# Editing a minibinder against hydrogenase maturation factor HypA

The target is HypA from an unclassified Lachnospiraceae bacterium: MARQDKKGNSMHEMSYMVRMVNLAQKTVEKELAKEPALSFRVQKIVVQVGEMTGVIPMYLHRYYPEAIKGTHLEGSELETEDLPAMVQCLDCGTEYHPGVENDYSCPKCKSIQGKVTQGRDVLLKEVVLEDL

The starting design is a minibinder of 93 residues: GVRRRREKFTVEDEDVEVEVEVEEGGGIRRIRLRYFRLGEMPNLSPEEQELYERYEREAAAAIAAGEESEDDIEARLYFEFWREVMRLRRRNQ

Backbone model:
């Protein structure tokens, strides 16, 4: 469990990092439960960072080595992928990236009515194991 | 080979069901998860926090009304909230 030292933006990213590592560890444990004789190392985990979260990937990379201590993930790499915010317009159905360029509105019909289709969350996408 | 299954994980005292795809080949095993976990936006100003609380109240009310799916309610109301926050932050640049 990661130690809470100070308040700030880094505390938010630390919480995400710890949660992702715990999920990845549980993922590995389930593989071992199915194949107890499995001999492997964790090569990497892939985490997708949604634009709407405001999470800064640099802080995730900074905290990863500490977060994996005492887990099957020791020695593994962290890979992060940006997921852009995507919204589907509720008036015309256009899927678009809401940003400054369109005032966060549908570029086709100008509606501000939409639903999020991508970029809301930090996701554990993949755990990669390498046979020993 | 590729195989798919659904797994139950217990995360922070909550059970979640996750679709898992396992791909093996060449001494590598790739375990892909379709797990979604909502996070709060960090470092909301007091004005932005009030927008978040409005979003929560409106979402709770719409869910209780039962006329729209919870996923659809969350997806559209979260966008309204996020859009207002981004517009406020742009104005303060």

The site has three parts. The binder's third strand pairs with the target strand around Lys125 to Leu129, while its first strand lies along the target helix bearing Lys26, Lys30 and Lys34. A long binder loop passes target His12, Gly54 and Arg120. The binder's second helix covers a patch that includes target Met52, Pro98 and Tyr104.

Every structure and every change in binding described here is predicted, and none is measured. Each trial edits the current lead, the best design so far, which at first is the starting design.

1. V11D, in the first strand, leaves predicted binding about the same. Valine only grazes target Lys26, whereas aspartate forms a salt bridge with it and rests against target Leu23. Binder Glu7, Lys8 and Phe9 give up contacts with the same helix, which may cancel the gain. Val11 stays.

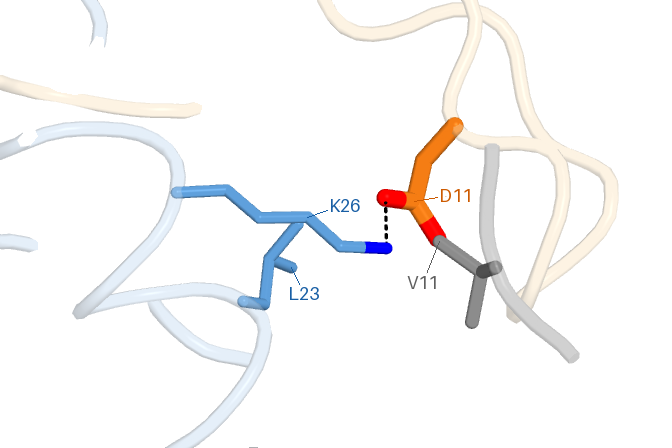
V11D is shown by target Leu23 and Lys26, with the old binder overlaid on the new pose, the old side chain gray, the new one orange and target residues blue. Throughout, dashed lines are the polar contacts of just the one model drawn; only those that persist from model to model count as bonds in the text.

2. V11A, at the same position, is predicted to diminish binding. Alanine makes no lasting contact, and binder Glu7 and Glu12 lose salt bridges to target Lys34 and Arg19. Valine favors strand structure and may steady its neighbors. Aspartate perhaps makes up for that support with its own salt bridge, which alanine cannot do.

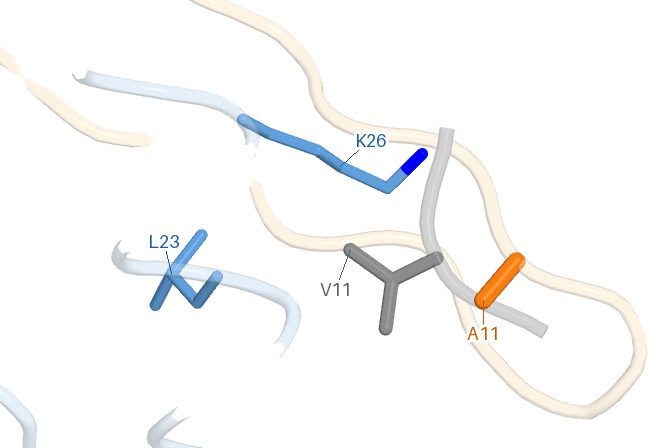
V11A is shown with target Leu23 and Lys26.

3. With E7D, also in the first strand, the design is expected to be a weaker binder. Glutamate forms salt bridges with target Lys30 and Lys34, while aspartate touches Lys30 but bridges to neither. The charge is unchanged, so the likely cause is the shorter reach.

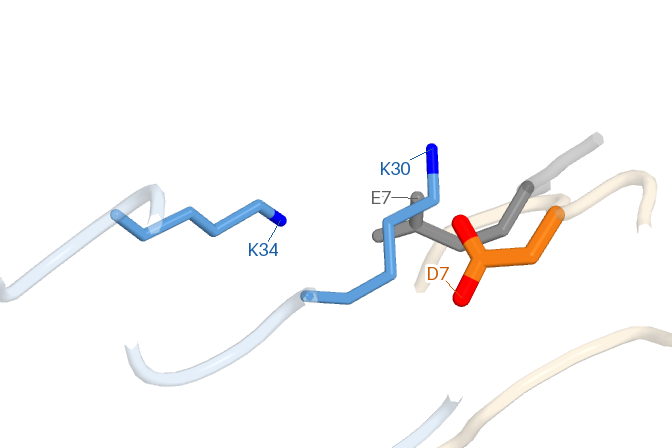
E7D appears beside target Lys30 and Lys34.

4. I31E, in the third strand, makes little difference to modelled binding and is set aside. The glutamate keeps isoleucine's backbone hydrogen bond to target Val127 and its packing against target Thr27 and Glu31. It loses target Leu129 and sits near the like charge of target Glu31. The intact strand pairing may explain this tolerance.

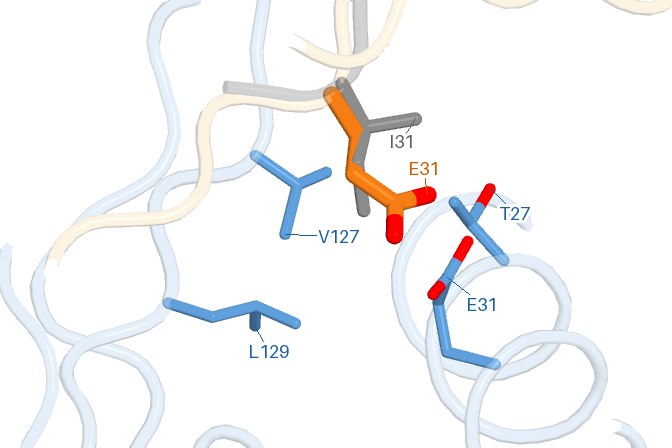
I31E is drawn among target Thr27, Glu31, Val127 and Leu129.

5. A75L, in the second helix, makes the design less likely to bind, by the model. Alanine sits against target Lys115 and shares a backbone hydrogen bond with target Val116. With leucine the binder shifts, and the residue meets target Tyr63 instead. A larger, purely nonpolar side chain seems to fit poorly where the backbones come so close.

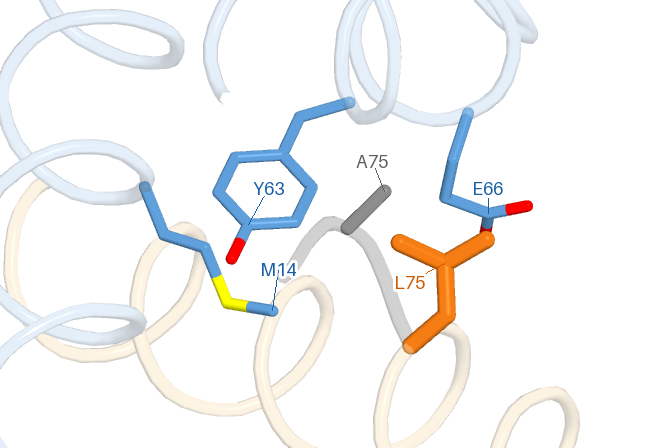
A75L is shown with target Met14, Tyr63 and Glu66, the old binder overlaid on the new pose.

6. R3E, early in the first strand, has no clear effect on predicted binding. Arginine only brushes target Glu31, and glutamate finds no steady partner. The position is probably too peripheral for a charge reversal to matter, and Arg3 remains.

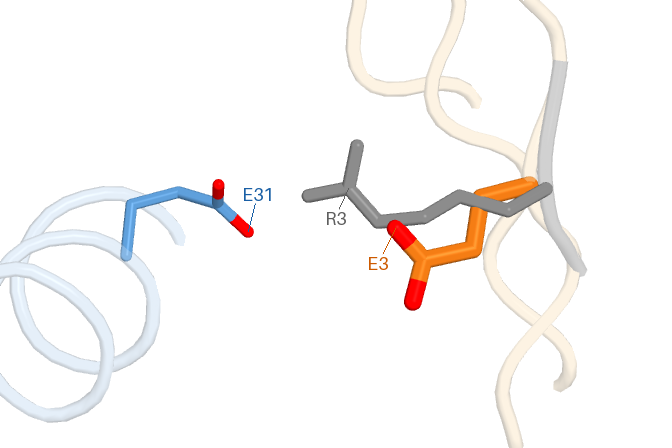
R3E appears with target Glu31.

7. After E80Q, in the second helix, the design is about as likely to bind, by the model. Glutamate has no stable target contact, while glutamine hydrogen-bonds to the backbone of target Ile112. Such a bond may gain little because it replaces bonds to water. The starting design is still the current lead.

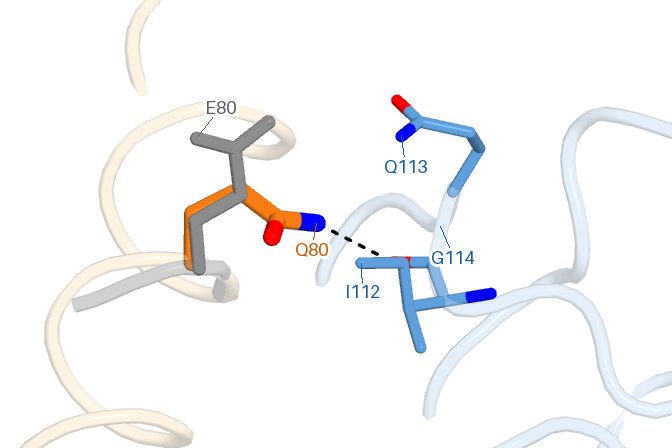
E80Q is drawn near target Ile112, Gln113 and Gly114.

8. P42V, in the long loop, is predicted to boost binding. Proline lies against target His12 and Gly54. Valine nestles against target Tyr16, Gly54 and Val55 and forms a backbone hydrogen bond with target Thr53, while binder Met41 settles onto target Thr53 and Gly54. Proline lacks a backbone NH, so valine plausibly helps by supplying that donor along with a branched nonpolar side chain. This design becomes the current lead.

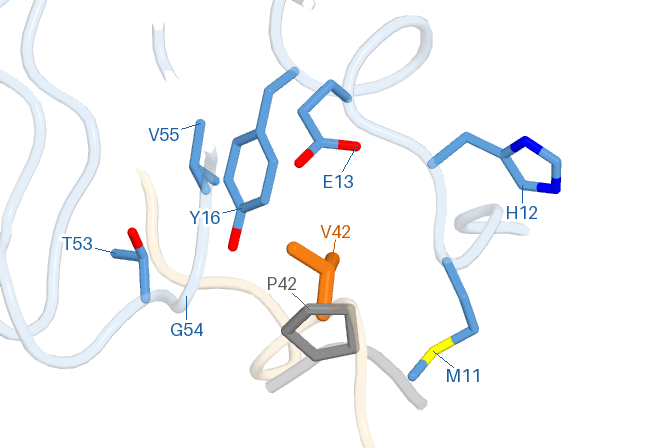
P42V is shown among target His12, Tyr16, Thr53, Gly54 and Val55.

9. G39S, in the same loop, leaves expected binding essentially unchanged. Glycine skims target Tyr16 and Arg120, and serine skims only the arginine. The added hydroxyl finds no firm partner on the target, and the edit is not kept.

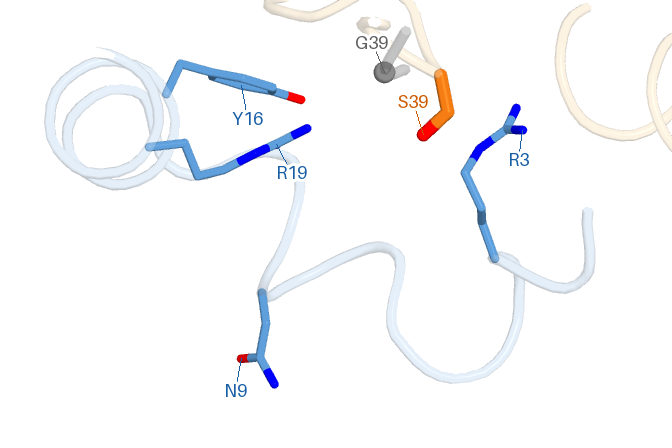
G39S appears with target Arg3, Asn9, Tyr16 and Arg19.

10. W82H, in the second helix, is expected to give a weaker binder. Tryptophan spans target Glu51, Met52, Pro98 and Tyr104, of which histidine reaches only Met52. The smaller, more polar ring probably leaves too much of this largely nonpolar patch uncovered.

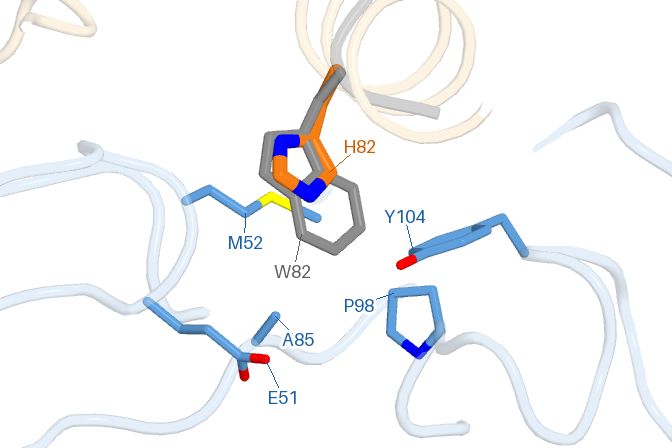
W82H is drawn against target Glu51, Met52, Ala85, Pro98 and Tyr104.

11. R30K, in the third strand, is predicted neither to boost nor to diminish binding. Arginine forms a salt bridge with target Glu126 but lies near the positive target Lys44. Lysine has neither interaction and rests on target Glu126 and Val128. The lost attraction and lost repulsion may balance, and Arg30 stays.

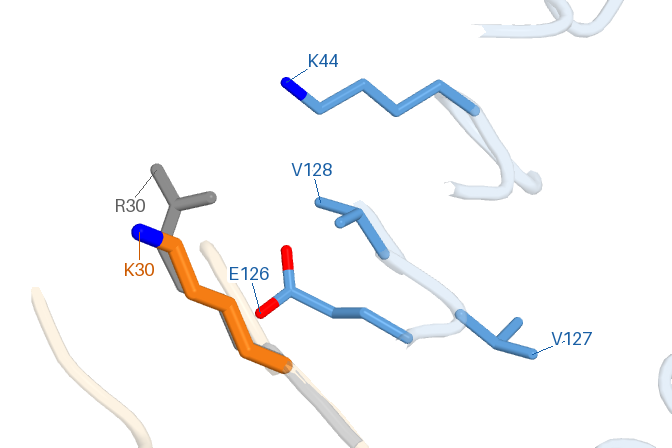
R30K is shown with target Lys44, Glu126, Val127 and Val128.

12. With R87E, in the second helix, modelled binding holds about level. Arginine pairs with target Asp103 and leans on target Tyr104, while glutamate does neither. Binder Arg83 also loses its bonds to target Asp103 and Ser105. The contacts do not explain why these losses cost so little. The current lead is unchanged.

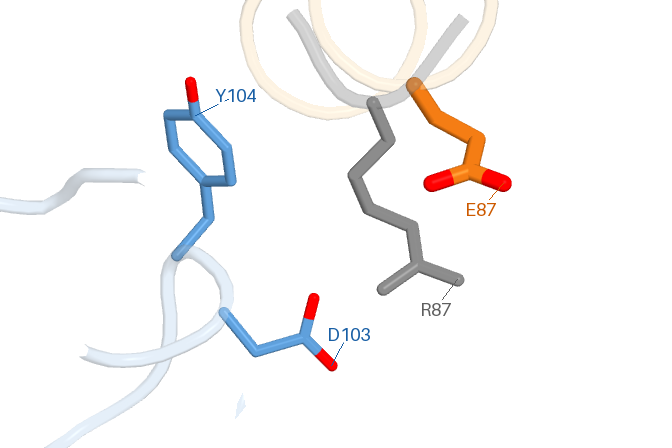
R87E appears beside target Asp103 and Tyr104.

13. R32S, in the third strand, is expected to give a similar binder and is not adopted. Arginine's salt bridge and packing with target Glu126 give way to glancing contact with target Lys125 and Glu126. Binder Arg30 also pairs with that glutamate in the current lead, which may make this bridge dispensable.

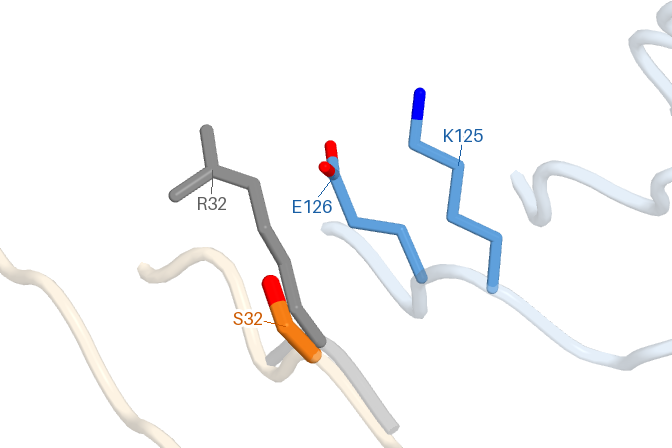
R32S is drawn with target Lys125 and Glu126.

14. N43T, in the long loop, is predicted to diminish binding sharply. Asparagine hydrogen-bonds to target Glu13 and the backbone of target Gly54, whereas threonine merely grazes target Asp5. Binder Met41 comes away from target Thr53 and Gly54, and binder Tyr78 loses its bond to the backbone of target Met52. The asparagine amide appears to anchor this region in a way the shorter, branched threonine cannot.

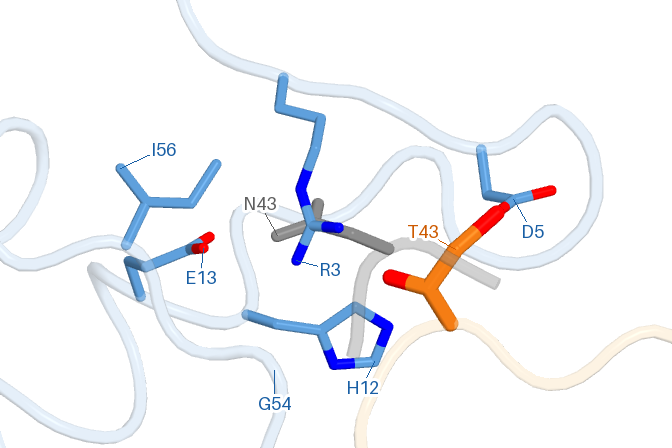
N43T is shown with target Asp5, His12, Glu13 and Gly54.

15. F36Q, early in the long loop, makes the design more likely to bind, by the model. Phenylalanine rests on target Asp121 and Leu123, yet glutamine holds no steady contact, so the benefit is probably indirect. Neighboring binder Tyr35 now packs against target Leu123 and hydrogen-bonds to the backbone of target Leu124, suggesting that removing the ring lets it settle. Binder Glu7 also picks up a salt bridge to target Lys30. The edit joins P42V in the current lead.

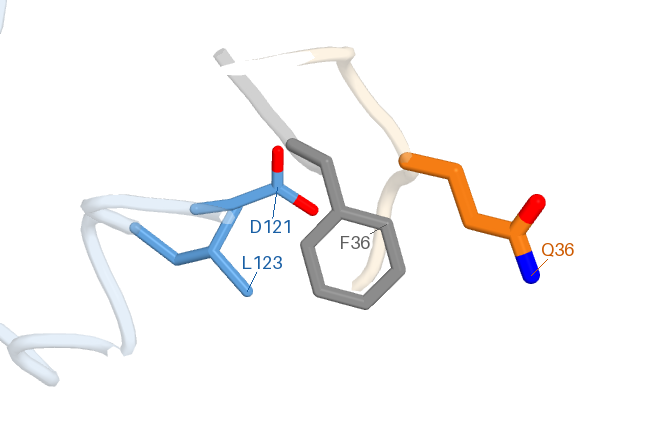
F36Q appears beside target Asp121 and Leu123.

16. A75D, in the second helix, leaves predicted binding much as it is. Aspartate retains alanine's contact with target Lys115 and its backbone bond to target Val116, and also packs against that valine. Unlike leucine it stays in place, perhaps because it is somewhat smaller and its charge suits the nearby lysine. Ala75 is retained.

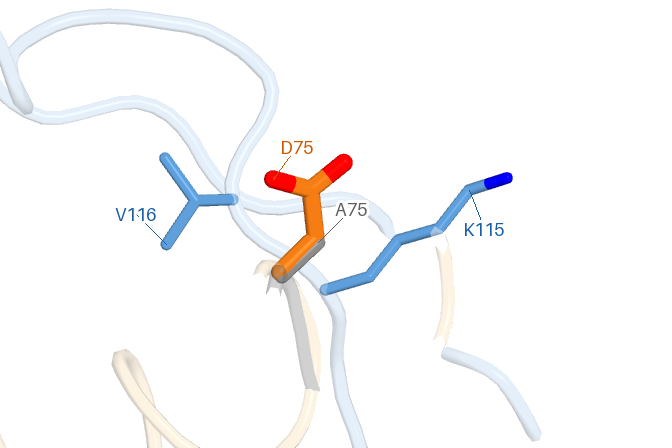
A75D is drawn with target Lys115 and Val116.

The best design overall carries P42V and F36Q. It is expected to be a much stronger binder than the starting design, and its interface is modelled with confidence.

Its sequence is: GVRRRREKFTVEDEDVEVEVEVEEGGGIRRIRLRYQRLGEMVNLSPEEQELYERYEREAAAAIAAGEESEDDIEARLYFEFWREVMRLRRRNQ

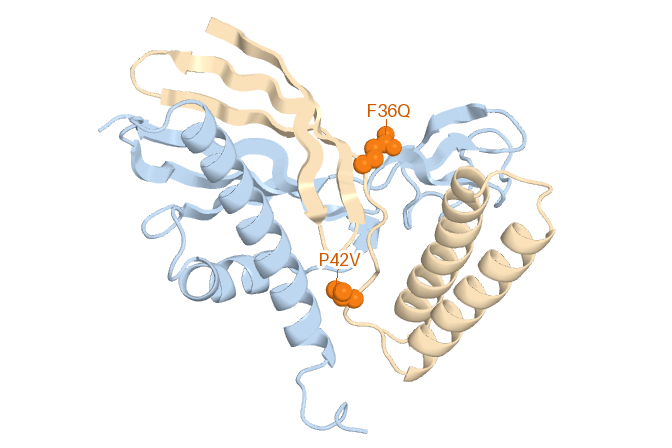
The final complex is shown with the target pale blue, the binder pale orange and the side chains from P42V and F36Q as orange spheres.

The predictions favor a binder whose long loop fits closely against target Thr53 to Val55. That means valine over proline at binder position 42, for its packing and backbone hydrogen bond, and asparagine at 43, where threonine is the most damaging edit tried. At position 36 they prefer glutamine to phenylalanine, with binder Tyr35 covering target Leu123.

In the second helix, they favor the large ring of tryptophan at 82 over the target's Met52, Pro98 and Tyr104 patch. Position 75 needs to preserve the backbone bond to target Val116, as alanine and aspartate do. In the first strand, they favor glutamate at 7, long enough to reach the target's lysines, and valine or aspartate at 11. The third strand pairs with the target through its backbone and tolerates the side chains tried at 30, 31 and 32.

The changes to avoid, by the model, are threonine at 43, a smaller ring at 82, leucine at 75, a shorter acid at 7 and alanine at 11. An added hydrogen bond at 80 or a lost salt bridge at 32 or 87 hardly moves predicted binding, so each contact is best judged together with its neighbors.